Interviewer: How does a small helical protein hold on to a surface made largely of loops, where charged and polar side chains mingle with aromatic ones and water competes for every hydrogen bond? That is the problem at this site on mannose-1-phosphate guanylyltransferase from Bacteroidota.

The target sequence, possibly a single domain of the enzyme, is: MQSRIMYIEHKTDQNDRGEAWIGMVEFSKSGQTVYFNGHAYKKLKSGGTVGNFYDIESEDEFWISGVKKNRQDRHWAGSGKIKIEKAIIEEYLNIVDFSELDEQHYELGEPDRTDKRKFLEIENEKIE

The starting binder, an 81-residue minibinder, is: NELLDKYKKKITELQKKFEESGASLDALIEWQDYVKSFVGELLSMPDDSVLNMDLEDREDMGEHMYFDFNAMVQREIRANQ

In silico complex, binder last:
């Protein structure tokens, strides 16, 4: 199982000011499920959706992608600071080659731990 | 980045035109054509352009822009029903 620092944005109908994170995510064995912040997300098929992933419990849609070196992670009409856990800041800065986080774009947050066992049960109950 | 800011400003301007037109087809086409043109240019740029984005980043940005565009179109159409 691989982990990766990624960008996670909740897609809402509030002018796309949904909560966004830079976070260390974990992947299922198949790579089709992403675990972060107490939640599990599965990739959406193309067409007619606002995000590329959905939370398997709430069915809310999310945008989940790799982090960009030029700080252009937010969508073009979105706003608000991006949350990041203190423990991953040094690794994130090395990826994007910045010397420090600025307070205009980032704020500290503490993601919930994700209990993958909970979500394995949900996935096994699904017919597919 | 000044180039990305210029494109984002124009795309936002066209979004406002679409909204102010009551979701007119003409404004939609103009907005969509510009988004497609920018994504095409974005993907054709070299990795060492002024954007400082490799191909993976450019592909991701383009995809995200298409998703956002479609969501905003659907939202505005619903608001005008």
């Amino acid at each position: 199982m691989q982990s990766r620092i990624m960008y996670i944005e909740h897609k809402t109908d509030q002018n796309d000011r949904g909560e966004a994170w830079i976070g260390m995510v974990e992947f299922s064995k198949s790579g089709q499920t992403v675990y972060f912040n107490g939640h599990a997300y599965k990739k959406l098929k193309s067409g007619g959706t606002v995000g590329n992933f959905y939370d398997i419990e709430s069915e809310d849609e999310f945008w989940i992608s790799g982090v960009k070196k030029n700080r252009q992670d937010r969508h073009w009409a979105g706003s608000g600071k991006i949350k990041i856990e203190k423990a991953i800041i040094e690794e994130y800065l090395n990826i994007v080659d910045f010397s420090e986080l600025d307070e205009q774009h980032y704020e500290l947050g503490e993601p919930d731990r994700t209990d993958k066992r909970k979500f394995l049960e949900i996935e096994n109950e699904k017919i597919e | 980045n000044e180039l990305l800011d210029k494109y984002k400003k124009k795309i936002t301007e066209l979004q406002k035109k679409f909204e102010e037109s009551g979701a007119s087809l003409d404004a939609l086409i103009e907005w969509q054509d510009y988004v497609k043109s920018f994504v095409g240019e974005l993907l054709s740029m070299p990795d060492d352009s002024v954007l400082n984005m490799d191909l993976e980043d450019r592909e991701d940005m383009g995809e995200h822009m298409y998703f956002d565009f479609n969501a905003m179109v659907q939202r505005e159409i619903r608001a005008n029903q």

Designer: All the structures and outcomes here are computed predictions, with nothing measured in an assay. The starting binder has no reliably modelled position on the target. Each mutant is compared with the parent, meaning the best design up to that point.

Interviewer: What does Asp57Trp/Met65Val, in the binder's third helix, do to affinity?

Designer: It lowers the predicted affinity. A small acid becomes a large aromatic, and a flexible methionine becomes a branched valine, which generally suits helices less well. Neither parent nor mutant docks convincingly, so contacts offer no explanation. The parent stays.

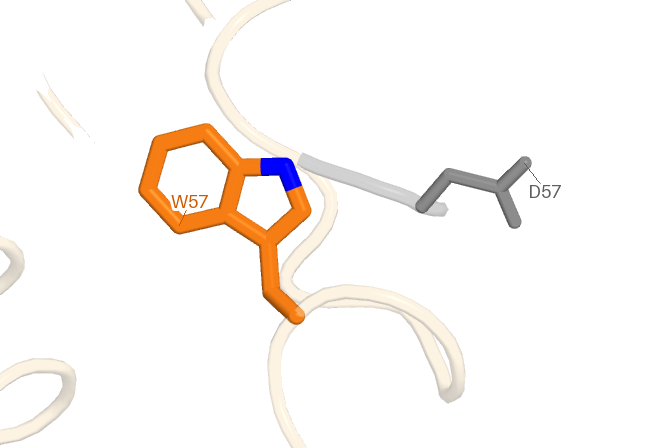
Asp57Trp, with the old binder laid onto the new pose and no target residue near enough to draw; close-ups show old side chains in gray, new ones in orange and target residues in blue. In every panel, a dashed line is a polar contact in that particular model; the text follows the consensus of the predictions, so the two can differ.

Interviewer: Explain what Asp57Glu does to binding.

Designer: It leaves predicted binding about unchanged. The longer acid does have modelled contacts: it rests against the target's Lys68, hydrogen-bonds to the backbone of Lys69 and forms a salt bridge with that lysine. The charges are complementary, but there is no clear gain, and the mutation is not kept.

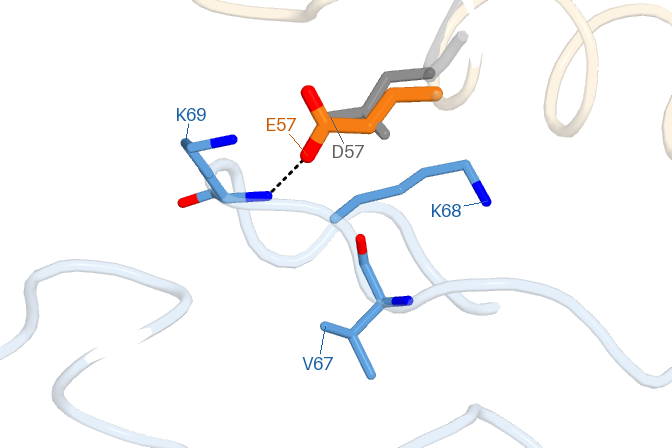
Asp57Glu with the target's Val67, Lys68 and Lys69.

Interviewer: Does Val50Glu, in a binder loop, improve recognition of the target?

Designer: Yes, predicted recognition improves, and this becomes the parent. Glu50 has no consistent contact with the target, so the interface doesn't explain the gain. Perhaps a charged side chain suits this loop better than a hydrophobic one. The new parent does have a pose whose contacts we can follow.

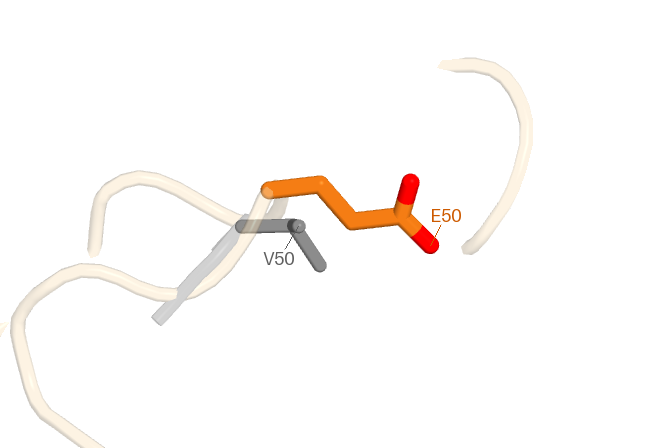
Val50Glu, with no target residue close enough to draw.

Interviewer: Is Met61Gln worse at binding than that parent?

Designer: Yes, it is predicted to be worse. Met61, in the third helix, lies against the target's Gln72, whereas the mutant has no dependable pose. Glutamine is similar in length but polar, so the loss of a nonpolar contact may matter. We keep methionine.

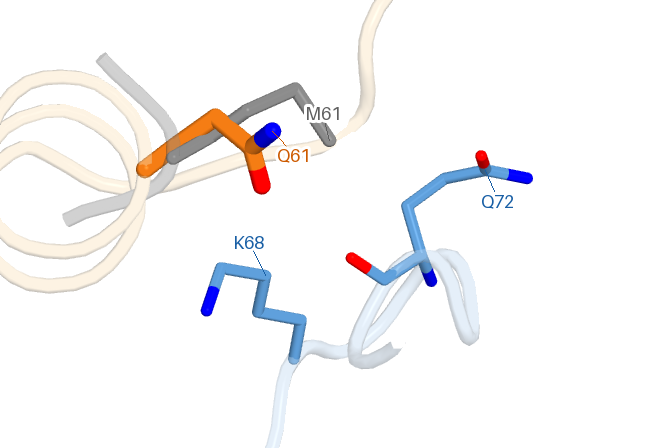
Met61Gln with the target's Lys68 and Gln72.

Interviewer: Does Lys8Glu/Asp54Glu represent an improvement?

Designer: No, a large predicted regression, so it is dropped. In the parent, Lys8 in the first helix hydrogen-bonds to the target's Gln72 and leans on Trp76, while Asp54 in the loop forms a salt bridge with the target's Lys69. The mutant's placement is uncertain. Reversing one charge looks more disruptive than lengthening the other, but this pair can't separate the two.

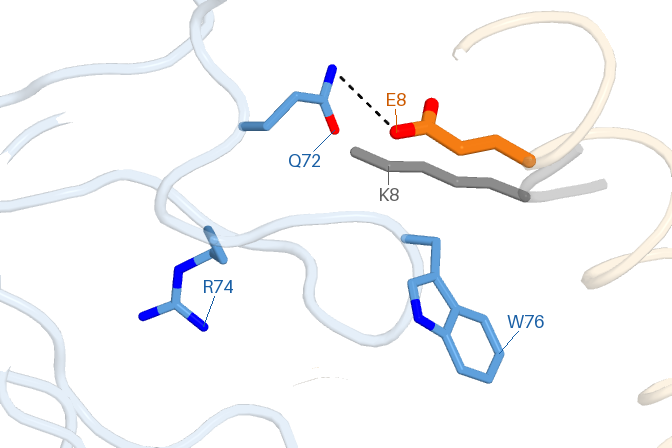
Lys8Glu with the target's Gln72, Arg74 and Trp76.

Interviewer: Which direction does binding move with Asp57Arg/Asp60Trp?

Designer: Sharply downward in the prediction, and no clear pose remains. Both aspartates lie against the target's Lys68. Asp57 also hydrogen-bonds to the Lys69 backbone, while Asp60 makes a salt bridge with Lys68 and a hydrogen bond with Ser65. Replacing these acids with a cation and a bulky ring probably suits the lysine-rich patch poorly. Neither change is kept.

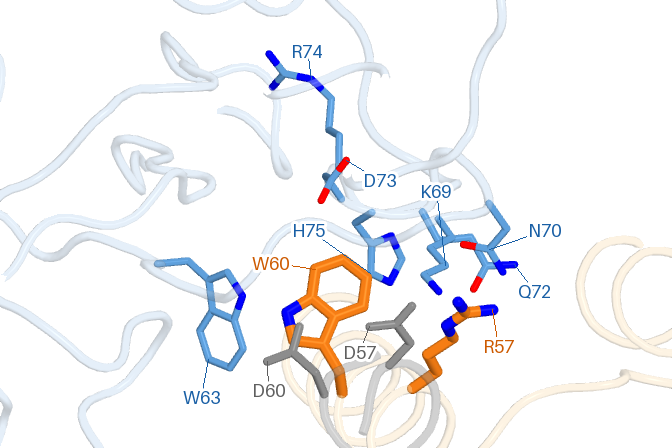
Asp57Arg/Asp60Trp with target residues including Trp63, Lys69, Asn70 and Gln72.

Interviewer: What does Asp60Tyr alone do to affinity?

Designer: It greatly lowers the predicted affinity, and the docking becomes unreliable. Tyrosine can hydrogen-bond, as Asp60 does with the target's Ser65, but it has no charge to offer Lys68 and needs much more room. Either could explain why both aromatics tried here appear in poor mutants. Asp60 stays.

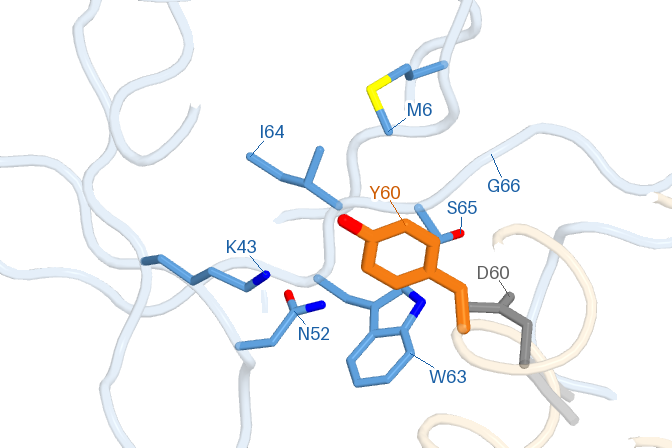
Asp60Tyr with target residues including Trp63, Ile64, Ser65 and Gly66.

Interviewer: Explain what Lys8Val/His64Arg does to binding.

Designer: It severely impairs predicted binding, leaving no trustworthy pose, and is set aside. Valine lacks the reach and amino group that Lys8 brings to the target's Trp76 and Gln72. His64, in the third helix, hydrogen-bonds to the target's Lys11 and Trp63 and nestles against Trp63 and His75. Arginine may fit those rings badly or repel Lys11, though either mutation could be responsible.

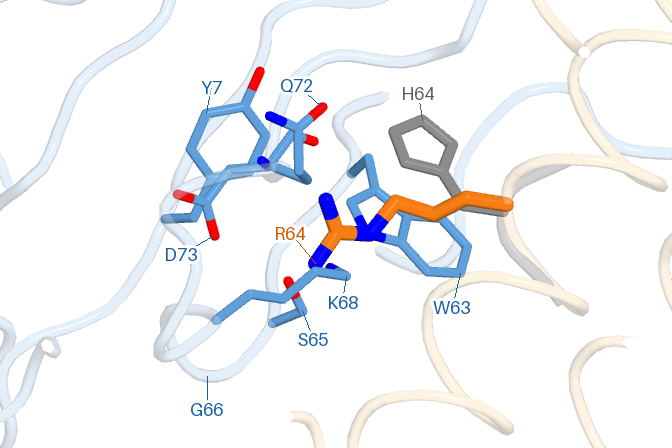
His64Arg, with the mutant laid onto the earlier design's pose, near target residues including Tyr7, Trp63, Ser65 and Lys68.

Interviewer: Does Glu63Ser confer improved recognition?

Designer: No, predicted recognition is essentially unaffected. The binder's Glu63, in the third helix, touches the target's Trp63, and serine does too. That contact apparently needs neither the charge nor the length of glutamate. The parent is retained.

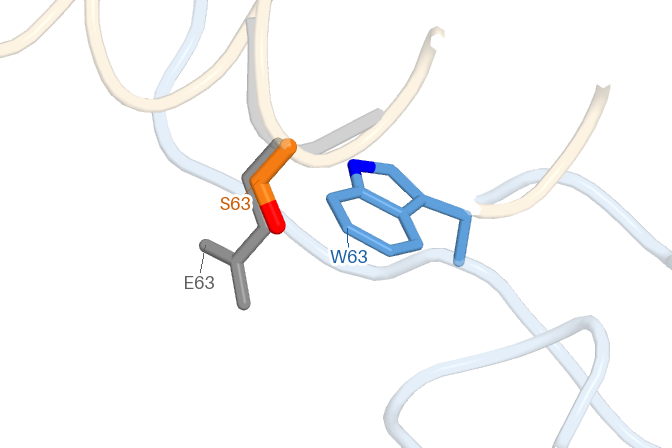
Glu63Ser with the target's Trp63.

Interviewer: Is Lys8Asp worse than the parent?

Designer: Yes, its modelled binding is worse. Aspartate still touches the target's Trp76, but the hydrogen bond to Gln72 is gone. This time position 8 changes alone, which suggests that a long, positive side chain serves better beside that aromatic ring than a short acid. Lys8 remains.

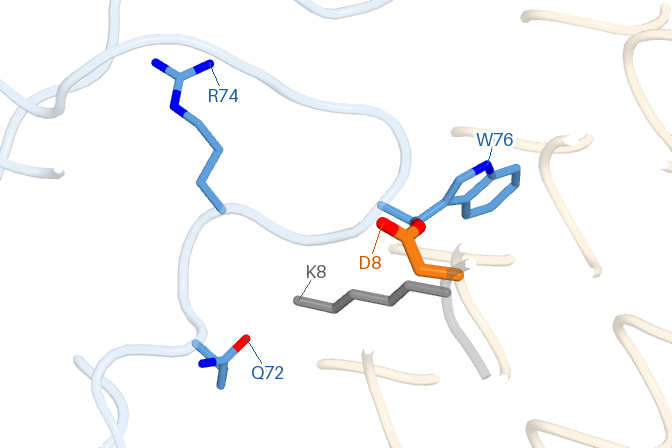
Lys8Asp with the target's Gln72, Arg74 and Trp76.

Interviewer: Is His64Arg/Met65Leu an improvement?

Designer: No, it is a predicted regression, and we leave it behind. The parent has His64 among the target's Lys11, Trp63 and His75, and Met65 against Trp76, while the mutant can't be placed with confidence. Leucine stays hydrophobic but changes the shape offered to the ring. Arginine at 64 is again in a losing pair, which is suggestive without isolating it.

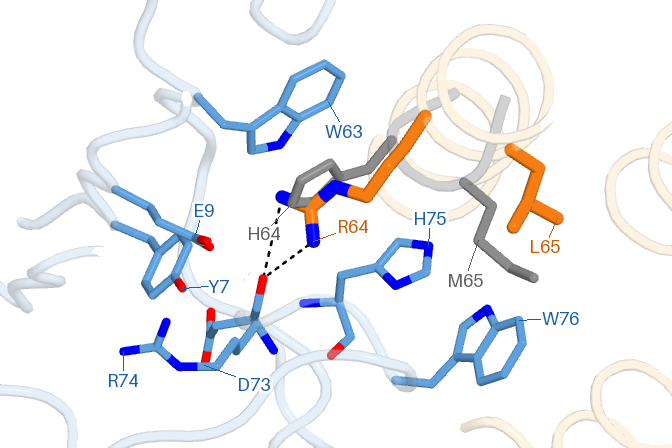
His64Arg/Met65Leu with target residues including Glu9, Trp63, His75 and Trp76.

Interviewer: Which way does binding move with Met61Phe?

Designer: Downward, as predicted, so Met61 stays. Its contact with the target's Gln72 gives way to an uncertain pose. Since both a polar amide and a hydrophobic ring do worse, I infer that hydrophobicity alone is insufficient and that methionine's slim, flexible shape matters too.

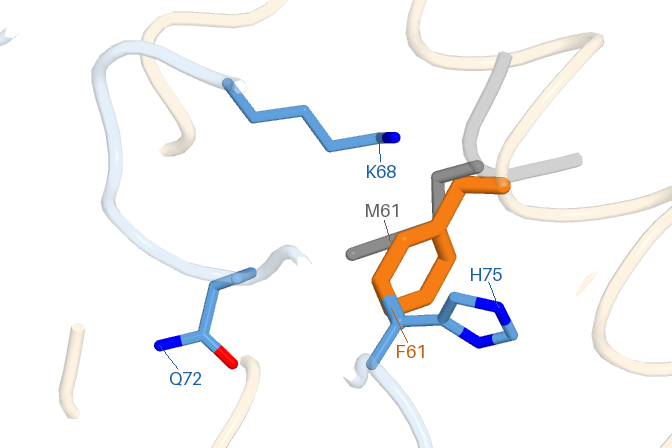
Met61Phe with the target's Lys68, Gln72 and His75.

Interviewer: What does Glu56Met do to affinity?

Designer: It lowers the expected affinity by a large margin and is discarded. Glu56, in the third helix, only grazes the target's Arg4, yet the mutant has no settled pose. So slight a contact doesn't explain the drop, although longer-range attraction to the target's positive charges might contribute.

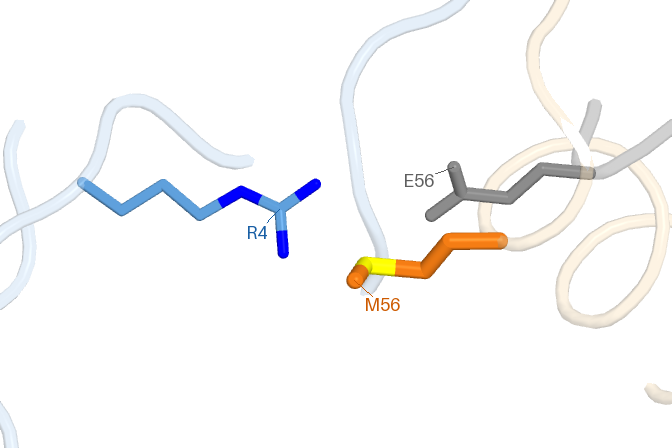
Glu56Met with the target's Arg4.

Interviewer: Explain what Ala71Leu does to binding.

Designer: It enhances predicted binding and gives us a new parent. Ala71, farther along the third helix, touches only the target's Val50. Leucine keeps that contact and reaches Thr12 and Asp13, plausibly filling space that alanine leaves open. The binder's Arg75 also gains contact with Asp13 and a hydrogen bond to the Asn15 backbone. The gain comes even though Asp60 loses its interactions with the target's Ser65 and Lys68.

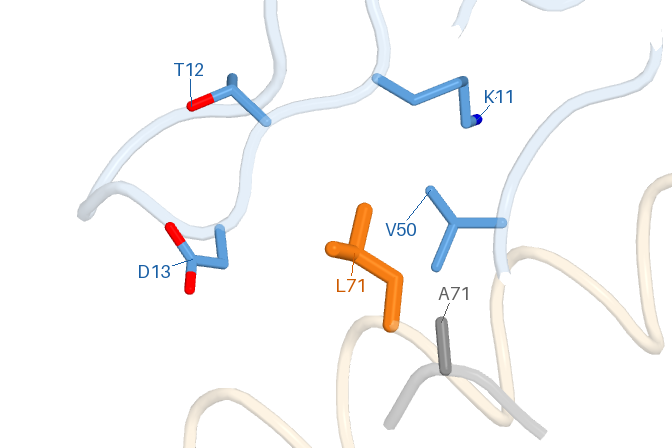
Ala71Leu with the target's Lys11, Thr12, Asp13 and Val50.

Interviewer: Does Asp57Glu/Phe67Ala improve recognition?

Designer: Yes, computed recognition improves, and both mutations carry forward. Asp57 only touches the target's Lys68 in this parent, and glutamate adds a salt bridge and backbone hydrogen bond with Lys69. Phe67, in the same helix, spreads across the target's Thr49, Val50, Gly51 and Trp63, whereas alanine touches just Val50.

Meanwhile, Asp60 recovers its bonds to the target's Ser65 and Lys68 and adds one to Trp63, while His64 loses its hydrogen bond to Trp63 and Arg75 its bond to Asn15. Removing the ring may let the helix settle differently. Asp57Glu alone makes little difference in the starting binder, but that is another background, so neither mutation gets sole credit.

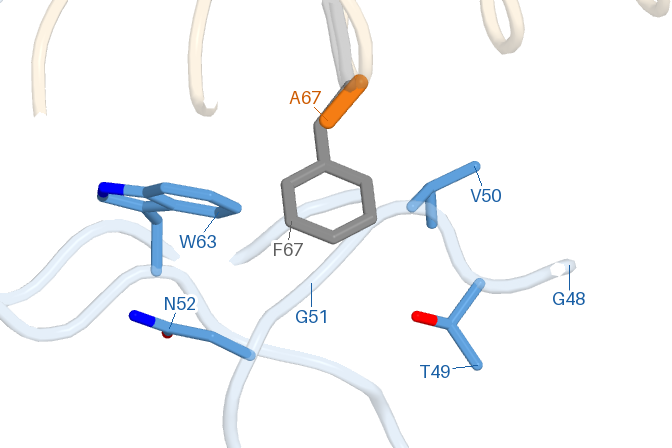
Phe67Ala with the target's Gly48, Thr49, Val50, Gly51, Asn52 and Trp63.

Interviewer: Is Met53Ile/Glu57Asn worse than this parent?

Designer: Yes, far worse in predicted binding, with no credible pose, so the parent stands. Met53, in the binder's loop, lies against the target's Lys68 and Asn70, and Glu57 engages Lys68 and Lys69. Isoleucine is shorter and branched, and asparagine cannot form a salt bridge. Both could weaken the hold on the same target loop.

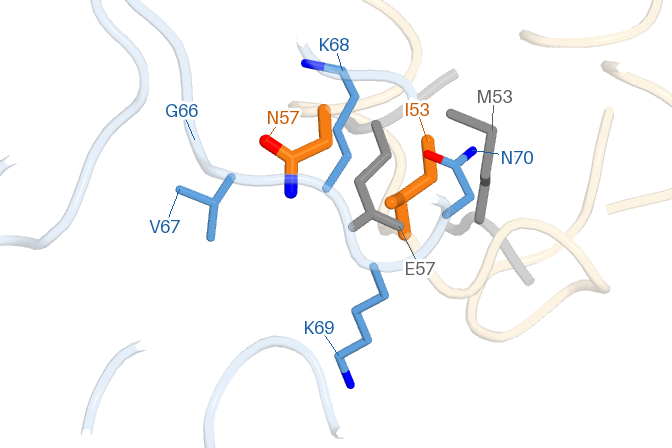
Met53Ile/Glu57Asn with the target's Gly66, Val67, Lys68, Lys69 and Asn70.

Interviewer: Does Ile11Gln/Arg78Lys represent an improvement?

Designer: Yes, a predicted improvement, and it becomes the parent. Both positions actually lose contact. Ile11, in the first helix, touches the target's Trp76, but glutamine has no lasting partner. Arg78, in the third helix, forms a salt bridge with the target's Asp13, which lysine only brushes.

The gains lie elsewhere: the binder's Tyr7 meets Trp76, and Lys8 reaches the target's Ala77 and hydrogen-bonds to the Gly78 backbone. Lys8 gives up its bond to Gln72, His64 its contact with His75, and the binder's Asn52 its bond to the target's Asp97. The first helix may be seated better, though I can't assign that to one mutation.

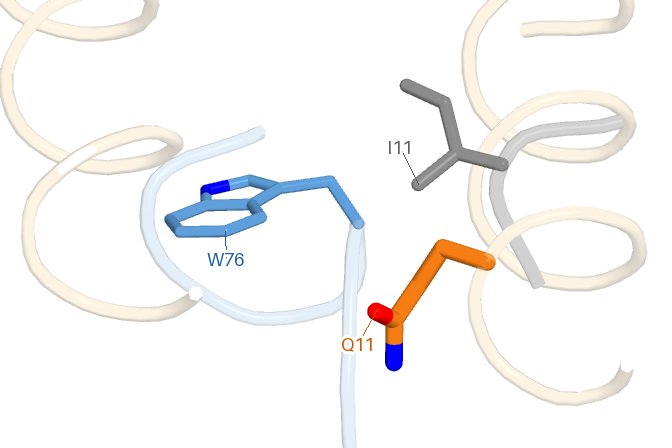
Ile11Gln with the target's Trp76.

Interviewer: Which direction does binding move with Glu76Val?

Designer: Upward in the prediction, and it is kept. Neither side chain at this third-helix position makes steady contact with the target, so the effect is presumably indirect. Asp60 now lies against the target's Lys68 as Met61 leaves it, and Met72 meets the target's Arg17. Arg75 also approaches Arg17, an unfavorable pairing of charges. These shifts don't clearly explain the gain.

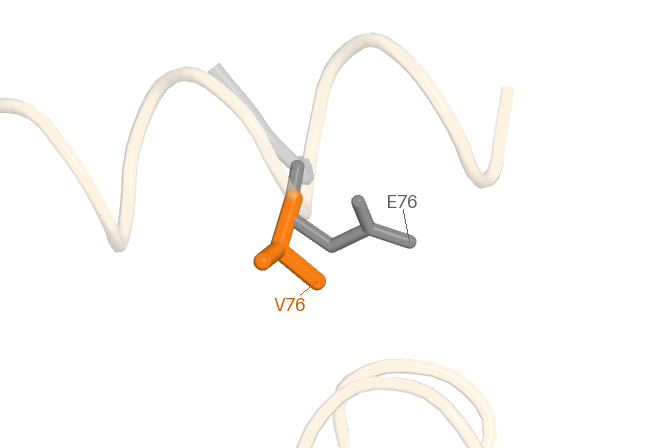
Glu76Val, with no target residue close enough to draw.

Interviewer: Which design is best overall?

Designer: That last mutant, Ile11Gln/Val50Glu/Asp57Glu/Phe67Ala/Ala71Leu/Glu76Val/Arg78Lys. It is predicted to bind far better than the start, with a confidently modelled interface.

Its sequence is: NELLDKYKKKQTELQKKFEESGASLDALIEWQDYVKSFVGELLSMPDDSELNMDLEEREDMGEHMYADFNLMVQRVIKANQ

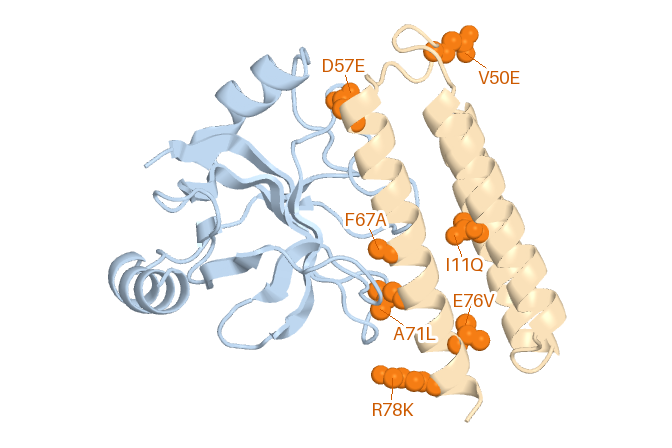
The final complex, with the target in pale blue, the binder in pale orange and side chains that differ from the start as orange spheres.

Interviewer: So what does this target want from a binder?

Designer: The predictions favor acids facing the target's Lys68 and Lys69, supplied by Glu57 and Asp60, with Met53 alongside. Around the target's Trp76, they favor a cover of nonpolar surface from Leu4, Tyr7, Met61, Met65 and the long side chain of Lys8. His64 sits between the target's Trp63 and Trp76 and hydrogen-bonds to Lys11.

Near the target's Val50, the favored combination is a small residue at 67 and a larger aliphatic one at 71. Beyond them, Arg75 hydrogen-bonds to the backbone of the target's loop from Thr12 to Asp16, and Lys78 pairs with Asp13 in the final model. Asp68 forms salt bridges with the target's Lys11 and Arg17, although it sits close to the like-charged Glu9.

The predictions argue against an aromatic at binder position 60, glutamine or phenylalanine at 61, an acid at 8 and methionine at 56. Arginine at 64 is suspect, though seen only in pairs, while position 63 tolerates serine. They also favor Glu50 and Val76, which have no steady target contact, so positions outside the interface deserve attention too.